# Side-chain replacements in a minibinder against a STAS domain protein

The target was a STAS domain-containing protein from Planctomycetaceae, and the sequence used may represent a single domain of it.

Target sequence: MAPTKKPDILTQDGVTIVEFGPTFERISEDSIPAASEALIQAAGGENSKVVIDLSQTQFFGSSFIEALFRGWNKLKTRPDAAFVLCGLTDYCREVLEVTNLNRLWPTYPDRATAINALAKPT

Starting minibinder, 78 residues: SEEEKKERAKRLLERFDPEDDEPHDILFNLLAFYPFLSEEEKEELKKKFEEWKERNKEKAPERVEIYDDIYNFVVAMN

Modelled complex:
Amino acid sequence: MAPTKKPDILTQDGVTIVEFGPTFERISEDSIPAASEALIQAAGGENSKVVIDLSQTQFFGSSFIEALFRGWNKLKTRPDAAFVLCGLTDYCREVLEVTNLNRLWPTYPDRATAINALAKPT
Amino acid sequence: SEEEKKERAKRLLERFDPEDDEPHDILFNLLAFYPFLSEEEKEELKKKFEEWKERNKEKAPERVEIYDDIYNFVVAMN
Repeated sequence: MAPTKKPDILTQDGVTIVEFGPTFERISEDSIPAASEALIQAAGGENSKVVIDLSQTQFFGSSFIEALFRGWNKLKTRPDAAFVLCGLTDYCREVLEVTNLNRLWPTYPDRATAINALAKPT
Repeated sequence: SEEEKKERAKRLLERFDPEDDEPHDILFNLLAFYPFLSEEEKEELKKKFEEWKERNKEKAPERVEIYDDIYNFVVAMN
């Protein structure tokens, strides 16, 4: 049995990062269960601020958008919730723009910028 | 073109079948093209969407919730 490939869940500066590594260059239907599980796990985790790093992703379809909504719906009920994307390729950025989802989920050029935007002031 | 987007939206609406258990590609694309529907077509979408939700609310309640959120978001933005 091939090992299950899953997004990585990391924490930095009070922000949870869901990193879609190189095995998610194309987020096809067979990747959706793992993507959805990771997004839901991150949304229910320690931090209410979540960054989704898609810098290694070149393509995703409507099933991935559903997975993003599952995570967002769990997260949005929490205080100070934030759900943002970073590292979008031109194709992925255009998908979000056509659908206006970039108005629901802020986008940033990279994870460092996203983390800085979401880090709580002390 | 705008004319092509309006025709695309119309065809997606015609293909959306409320009895389809797995409409997600058609339904998502239809909602993305919502601004290009006429007011009559938006009303037709609303009726088909309500029928689809009713048929699926018990067997797929999470999916119904997701698409209801998308629908309401899209309507609020337009």

The site was largely helical. It combined a nonpolar surface, formed by target I65, F69, L101 and L104 together with T99, with the polar target residues S62, N73 and N100 and the charged E66, R70, K76 and R103. The binder faced it with helices 2 and 4. All structures and changes in binding were computed predictions, with no laboratory measurement. Each trial modified the current lead, which was initially the starting design.

## Trial 1. D25L and R63H

Binding to the target under D25L and R63H was predicted to be impaired. In the current lead, binder D25 on helix 2 hydrogen-bonded to target S62, while binder R63 on helix 4 formed a salt bridge with target E66 and lay near the like-charged target R70. The variant could not be placed reliably. A leucine side chain cannot hydrogen-bond and histidine is mostly neutral, so either replacement may have removed a useful polar interaction. Neither was kept.

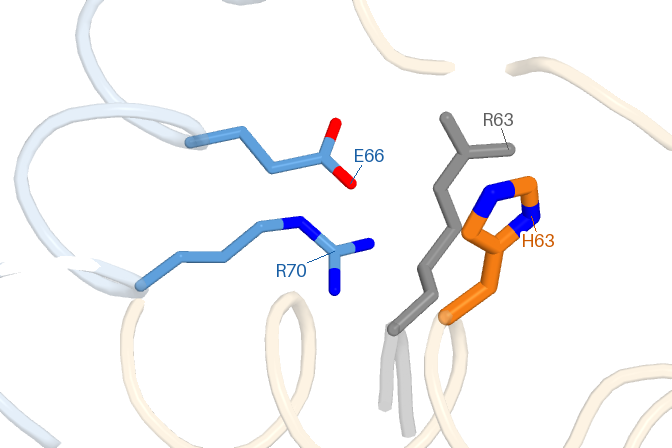
R63H beside target E66 and R70, with the old side chain in gray, the new one in orange and target residues in blue. Throughout, dashed lines are the polar contacts of just the one model drawn; the text counts only contacts that most of the models share.

## Trial 2. F28M and D69M

Per the model, F28M and D69M probably left recognition of the target intact. On helix 2, binder F28 had rested against target S62, I65, T99 and L101; methionine reached only S62 and I65, and binder A32 lost contact with target T99. On helix 4, binder D69 had made a hydrogen bond to target N73 and a salt bridge to K76, whereas methionine lay against both and against target F69. Nonpolar contact gained in one place may have offset losses elsewhere. The current lead was unchanged.

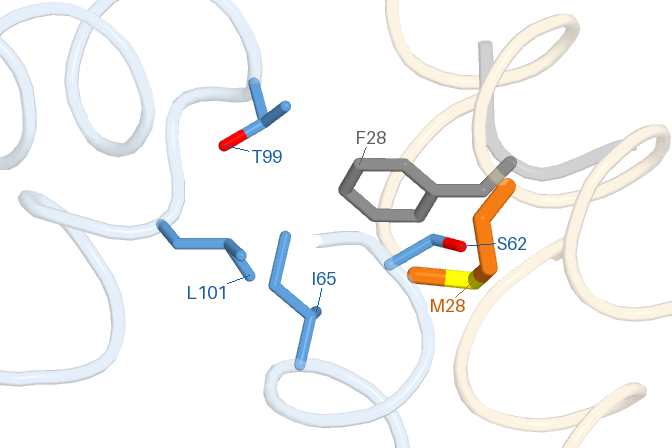
F28M with target S62, I65, T99 and L101.

## Trial 3. H24K

With H24K in place, predicted binding stayed about level. Binder H24 on helix 2 had leaned on target E66. Lysine formed a salt bridge with that residue and touched target S63, but binder R63 lost its own bridge to E66 and binder F28 parted from target T99. One cation appeared to have substituted for another without net benefit, and the replacement was not adopted.

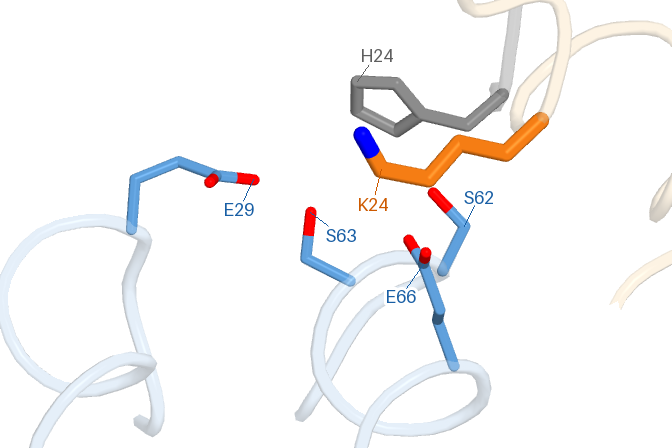
H24K with target E29, S62, S63 and E66.

## Trial 4. Y67F and F73E

Modelled binding under Y67F and F73E, both on helix 4, was impaired. Binder Y67 had contacted and hydrogen-bonded to target E66, and binder F73 had covered target N100, L101 and L104. No dependable complex emerged. Y67F removed a hydrogen-bonding hydroxyl and F73E put a charge opposite leucines, so either could have been responsible. Both were discarded.

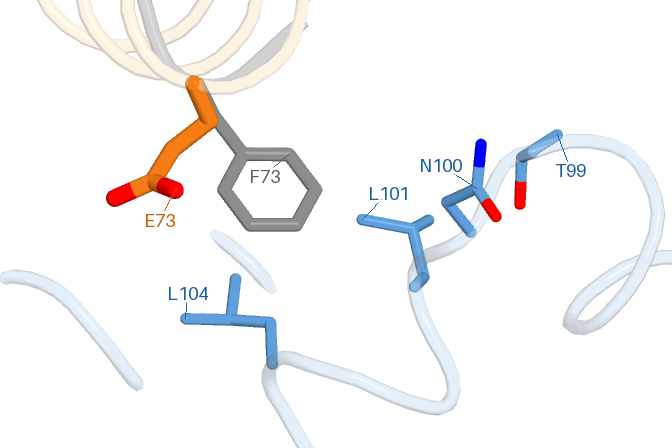
F73E, overlaid on the earlier design's pose, with target T99, N100, L101 and L104.

## Trial 5. I66R and D69E

According to the model, I66R and D69E probably impaired recognition severely. Binder I66 on helix 4 had sat against target F69 and R70, near the interactions of binder D69 with target N73 and K76. The variant's contacts were uncertain. Glutamate conserved the charge at position 69, whereas arginine brought a positive charge toward target R70, a plausible cause that this pairing did not isolate. The current lead stood.

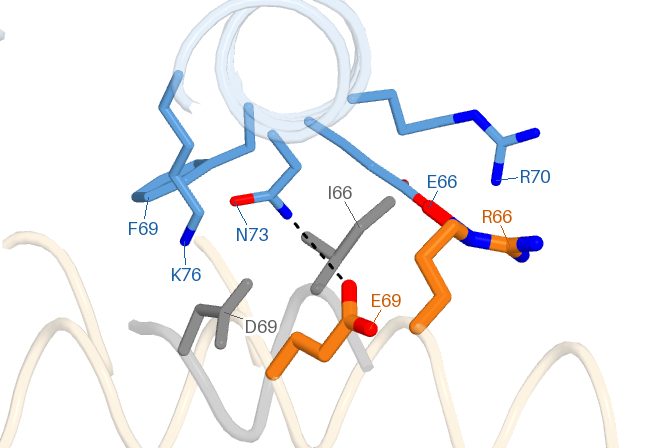
I66R and D69E with target E66, F69, R70, N73 and K76.

## Trial 6. A32Y, I66T and F73M

With A32Y, I66T and F73M in place, computed binding fell. Binder A32 on helix 2 had touched target T99, while binder I66 and F73 had met the surfaces around target F69 and L101, respectively. The model found no convincing arrangement for the variant. Crowding by tyrosine, the polarity of threonine or loss of the aromatic ring could each have contributed. None was retained.

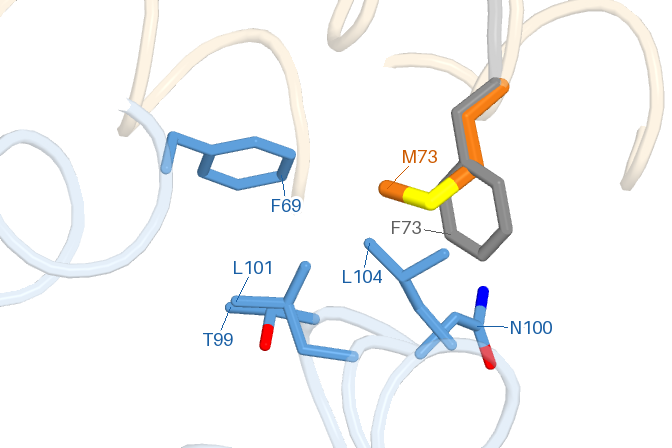
F73M with target F69, T99, N100, L101 and L104.

## Trial 7. D25T, F28N and R63W

Binding under D25T, F28N and R63W was predicted to be greatly impaired. The original side chains had supplied a hydrogen bond to target S62, nonpolar cover for target I65 and L101, and a salt bridge to target E66, respectively. Asparagine is poorly suited to a nonpolar patch and tryptophan cannot form an ion pair, although without a trustworthy structure these explanations remained inferences. The variant was dropped.

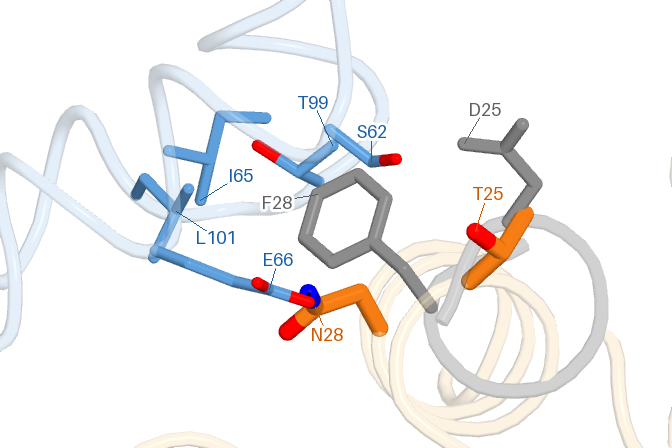
F28N and D25T with target S62, I65, E66, T99 and L101.

## Trial 8. H24N and D69Q

Per the model, H24N and D69Q probably enhanced recognition of the target. Binder N24 gave up the histidine's contact with target E66 and only grazed target S62. Binder Q69 lost the salt bridge to target K76, but kept the hydrogen bond to N73 and added contact with target F69. Binder D25 also gained a hydrogen bond to the backbone of target S62.

Glutamine may have suited position 69 by combining the reach of methionine with the hydrogen bonding of aspartate, though its effect was not separated from that of H24N. This variant became the current lead.

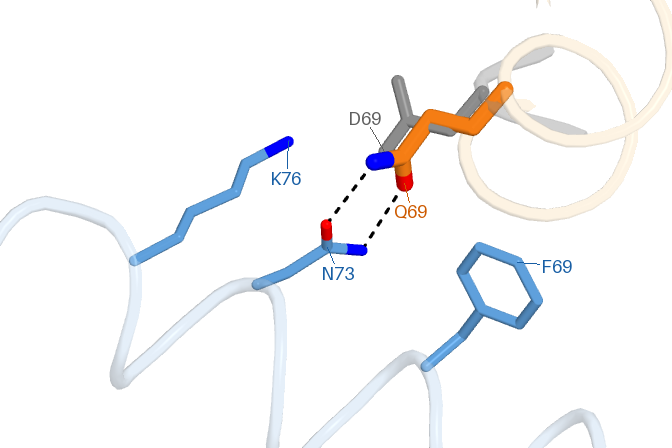
D69Q with target F69, N73 and K76.

## Trial 9. Y71F

With Y71F in place, predicted binding rose. Neither ring at this helix 4 position made persistent contact with the target. Elsewhere, binder N24 gained a hydrogen bond to target S63, and binder L27 settled against target S62 and I65. Binder D25 lost its hydrogen bonds to target S62, and binder F28 left target T99. Removing the hydroxyl may have adjusted how the helices sat, but the contacts did not clearly explain the gain. Y71F was carried forward.

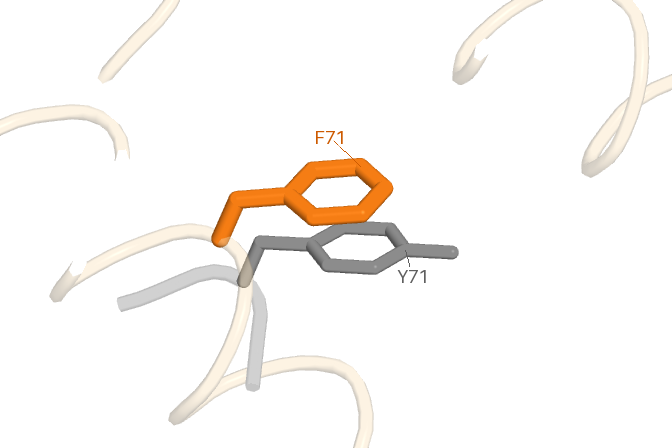
Y71F, with no target residue near enough to be drawn.

## Trial 10. L31E and I66D

Computed binding under L31E and I66D was severely impaired. In the current lead, binder L31 on helix 2 lay against target I65, T99 and L101, and binder I66 against target E66 and R70. The variant had no well-defined binding mode. Burying glutamate on a nonpolar surface would be costly, and aspartate would provide less packing while approaching the negative target E66. Neither replacement was kept.

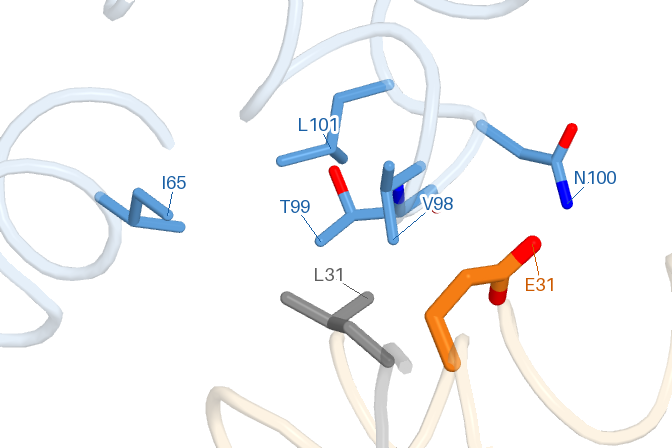
L31E, overlaid on the earlier design's pose, with target I65, V98, T99, N100 and L101.

## Trial 11. M77A

The model indicated that M77A probably impaired recognition. Binder M77 on helix 4 had reached target R103, whereas alanine held no lasting contact. Binder L27 withdrew from target S62 and I65, and binder L31 from I65. The hydrogen bond from binder D25 to target S62 returned, as did contact between binder F28 and target T99, but these apparently did not compensate for the lost packing. The current lead kept M77.

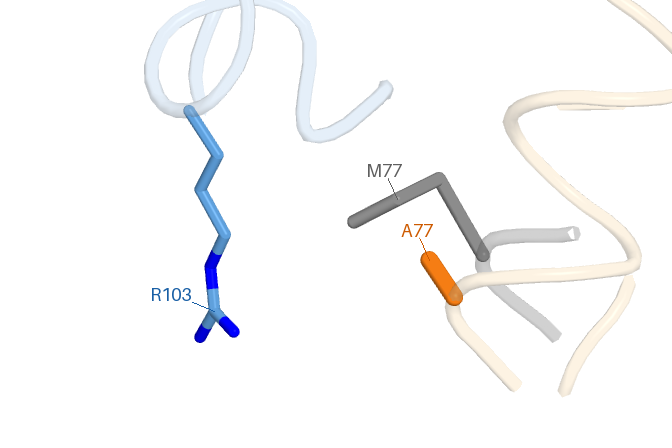
M77A with target R103.

## Trial 12. F28R and E62I

With F28R and E62I in place, modelled binding fell sharply. In the current lead, binder F28 only brushed target S62, and binder E62 on helix 4 formed a salt bridge with target R70. The variant's placement was unreliable. Isoleucine could not preserve the ion pair, and arginine may have brought a charge too close to the nonpolar surface around target I65. The pair was rejected.

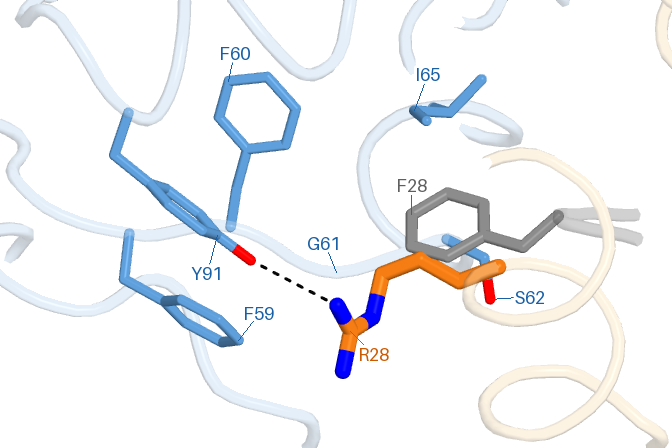
F28R with target F59, F60, G61, S62, I65 and Y91.

## Trial 13. Y67W, V74I and M77A

Binding to the target under Y67W, V74I and M77A, all on helix 4, was predicted to be improved. Binder Y67 had simply rested on target E66; tryptophan kept that contact, hydrogen-bonded to it and extended to target S62. Binder I74 reached target T99, where valine had made no consistent contact. Binder A77 touched target N100 in place of the methionine's contact with R103. On helix 2, binder D25 hydrogen-bonded to target S62 through both backbone and side chain, and binder F28 gained target V95, while binder L27 left target S62 and I65 and binder L31 left I65.

Because M77A alone had been unfavorable, the larger side chains at 67 and 74 may have outweighed its cost or changed its surroundings. All three replacements entered the current lead.

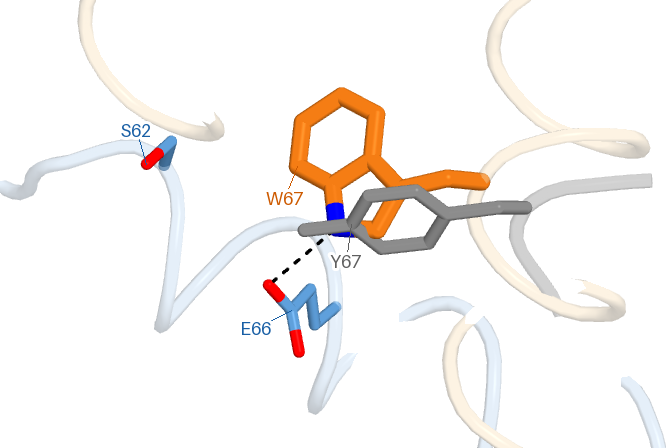
Y67W with target S62 and E66.

## Trial 14. E62L, I66G and F73S

Per the model, E62L, I66G and F73S probably caused a large loss of recognition. Binder E62 had paired with target R70, binder I66 had contacted target E66, F69 and R70, and binder F73 had covered target N100, L101 and L104. No credible complex was obtained. Removing a charge and so much nonpolar bulk presumably weakened the interface along helix 4, and glycine may also have destabilized the helix. The current lead was retained.

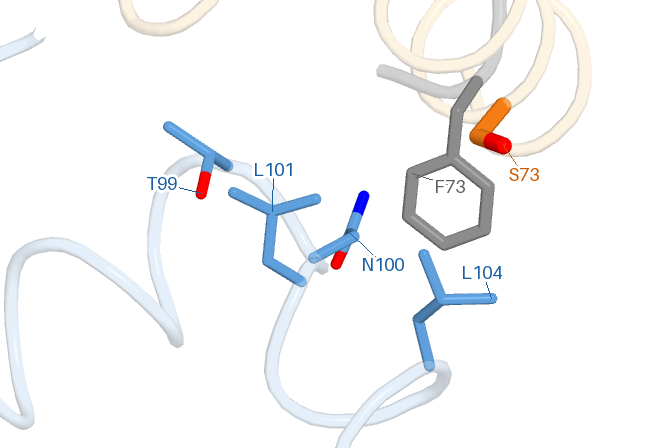
F73S with target T99, N100, L101 and L104.

## Trial 15. D25V and I66M

With D25V and I66M in place, expected binding fell steeply. The variant's contacts could not be assigned. Valine could not reproduce the side-chain hydrogen bond from binder D25 to target S62, although trial 9 had shown that this bond could be spared. Methionine, while nonpolar, may have fitted target E66, F69 and R70 less well than branched isoleucine. The cause remained unresolved, and neither replacement was adopted.

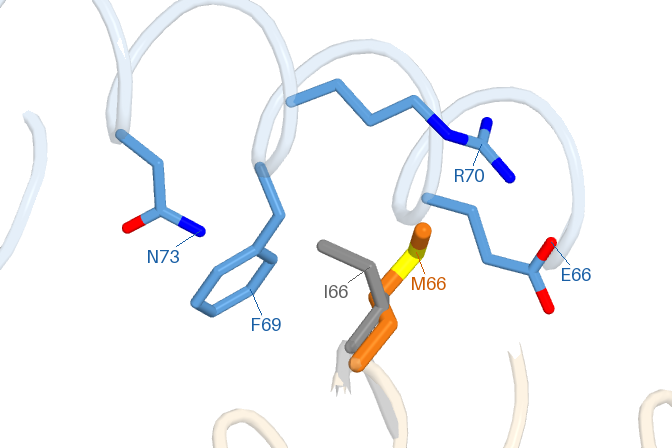
I66M with target E66, F69, R70 and N73.

## Trial 16. F28H, E62W and R63Q

Predicted binding under F28H, E62W and R63Q was greatly impaired. Binder F28 had spanned target S62, I65, V95, T99 and L101, while binder E62 and R63 had formed salt bridges with target R70 and E66, respectively. The model did not settle on a bound arrangement. A more polar ring on the nonpolar patch, the loss of complementary charges, or both could account for the decline. The variant was set aside.

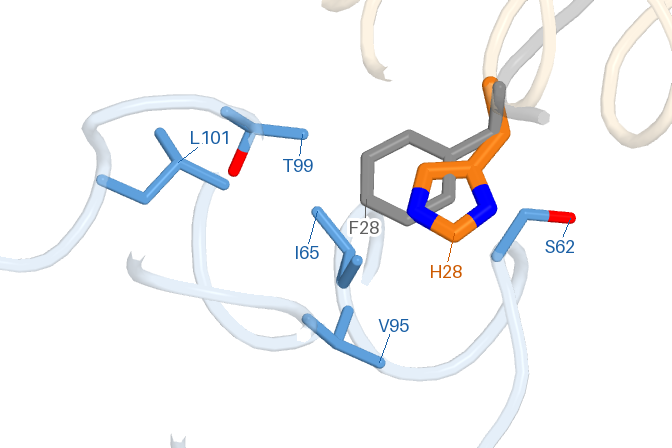
F28H with target S62, I65, V95, T99 and L101.

## Trial 17. N24S, F28I and W67R

According to the model, N24S, F28I and W67R probably impaired recognition severely. Binder N24 had hydrogen-bonded to target S62 and S63; serine bonded to S62 and E66 instead. Binder R67 formed a salt bridge with target E66 but lacked the tryptophan's contact with S62, and binder N78 gained a hydrogen bond to target N100. Binder I28 retained only target S62, losing I65, V95, T99 and L101, and binder I66 lost target F69. The new polar interactions apparently could not make up for the lost nonpolar contact, and the current lead was unchanged.

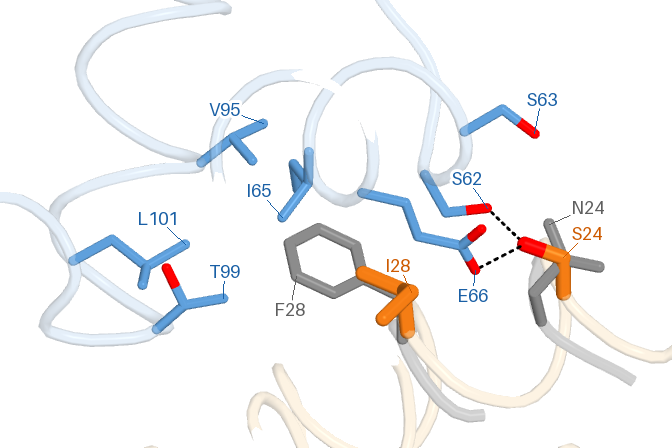
F28I and N24S with target S62, S63, I65, E66, V95, T99 and L101.

## Final design and preferences of the target

The best design came from trial 13 and carried H24N, Y67W, D69Q, Y71F, V74I and M77A. It was predicted to bind far better than the starting design, and its interface was modelled with confidence.

Final sequence: SEEEKKERAKRLLERFDPEDDEPNDILFNLLAFYPFLSEEEKEELKKKFEEWKERNKEKAPERVEIWDQIFNFIVAAN

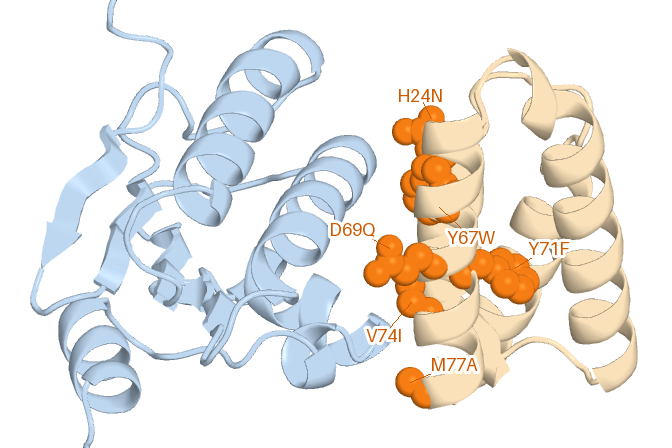
The final complex, with the target in pale blue, the binder in pale orange and side chains that differ from the start as orange spheres.

The predictions favored a nonpolar binder face: F28 over target I65, V95 and L101, I66 and I70 against target F69, F73 on target L101 and L104, and I74 at target T99. Around it they favored hydrogen-bonding side chains, with binder N24 and D25 at target S62, N24 also at S63, W67 at target E66 and Q69 at target N73. Binder E62 and R63 supplied charges complementary to target R70 and E66. Away from direct contact, phenylalanine was preferred to tyrosine at binder position 71, while alanine at 77 was favored only in the company of W67 and I74.

The predictions disfavored variants that put polar or charged residues at binder positions 28, 31, 66 or 73, and those that replaced binder D25, E62 or R63. Even nonpolar substitutes at 28 and 66 appeared in poor variants, although methionine at 28 was tolerated alongside D69M. These replacements were all tested in combinations, so they supported the overall pattern more firmly than any rule for a single position.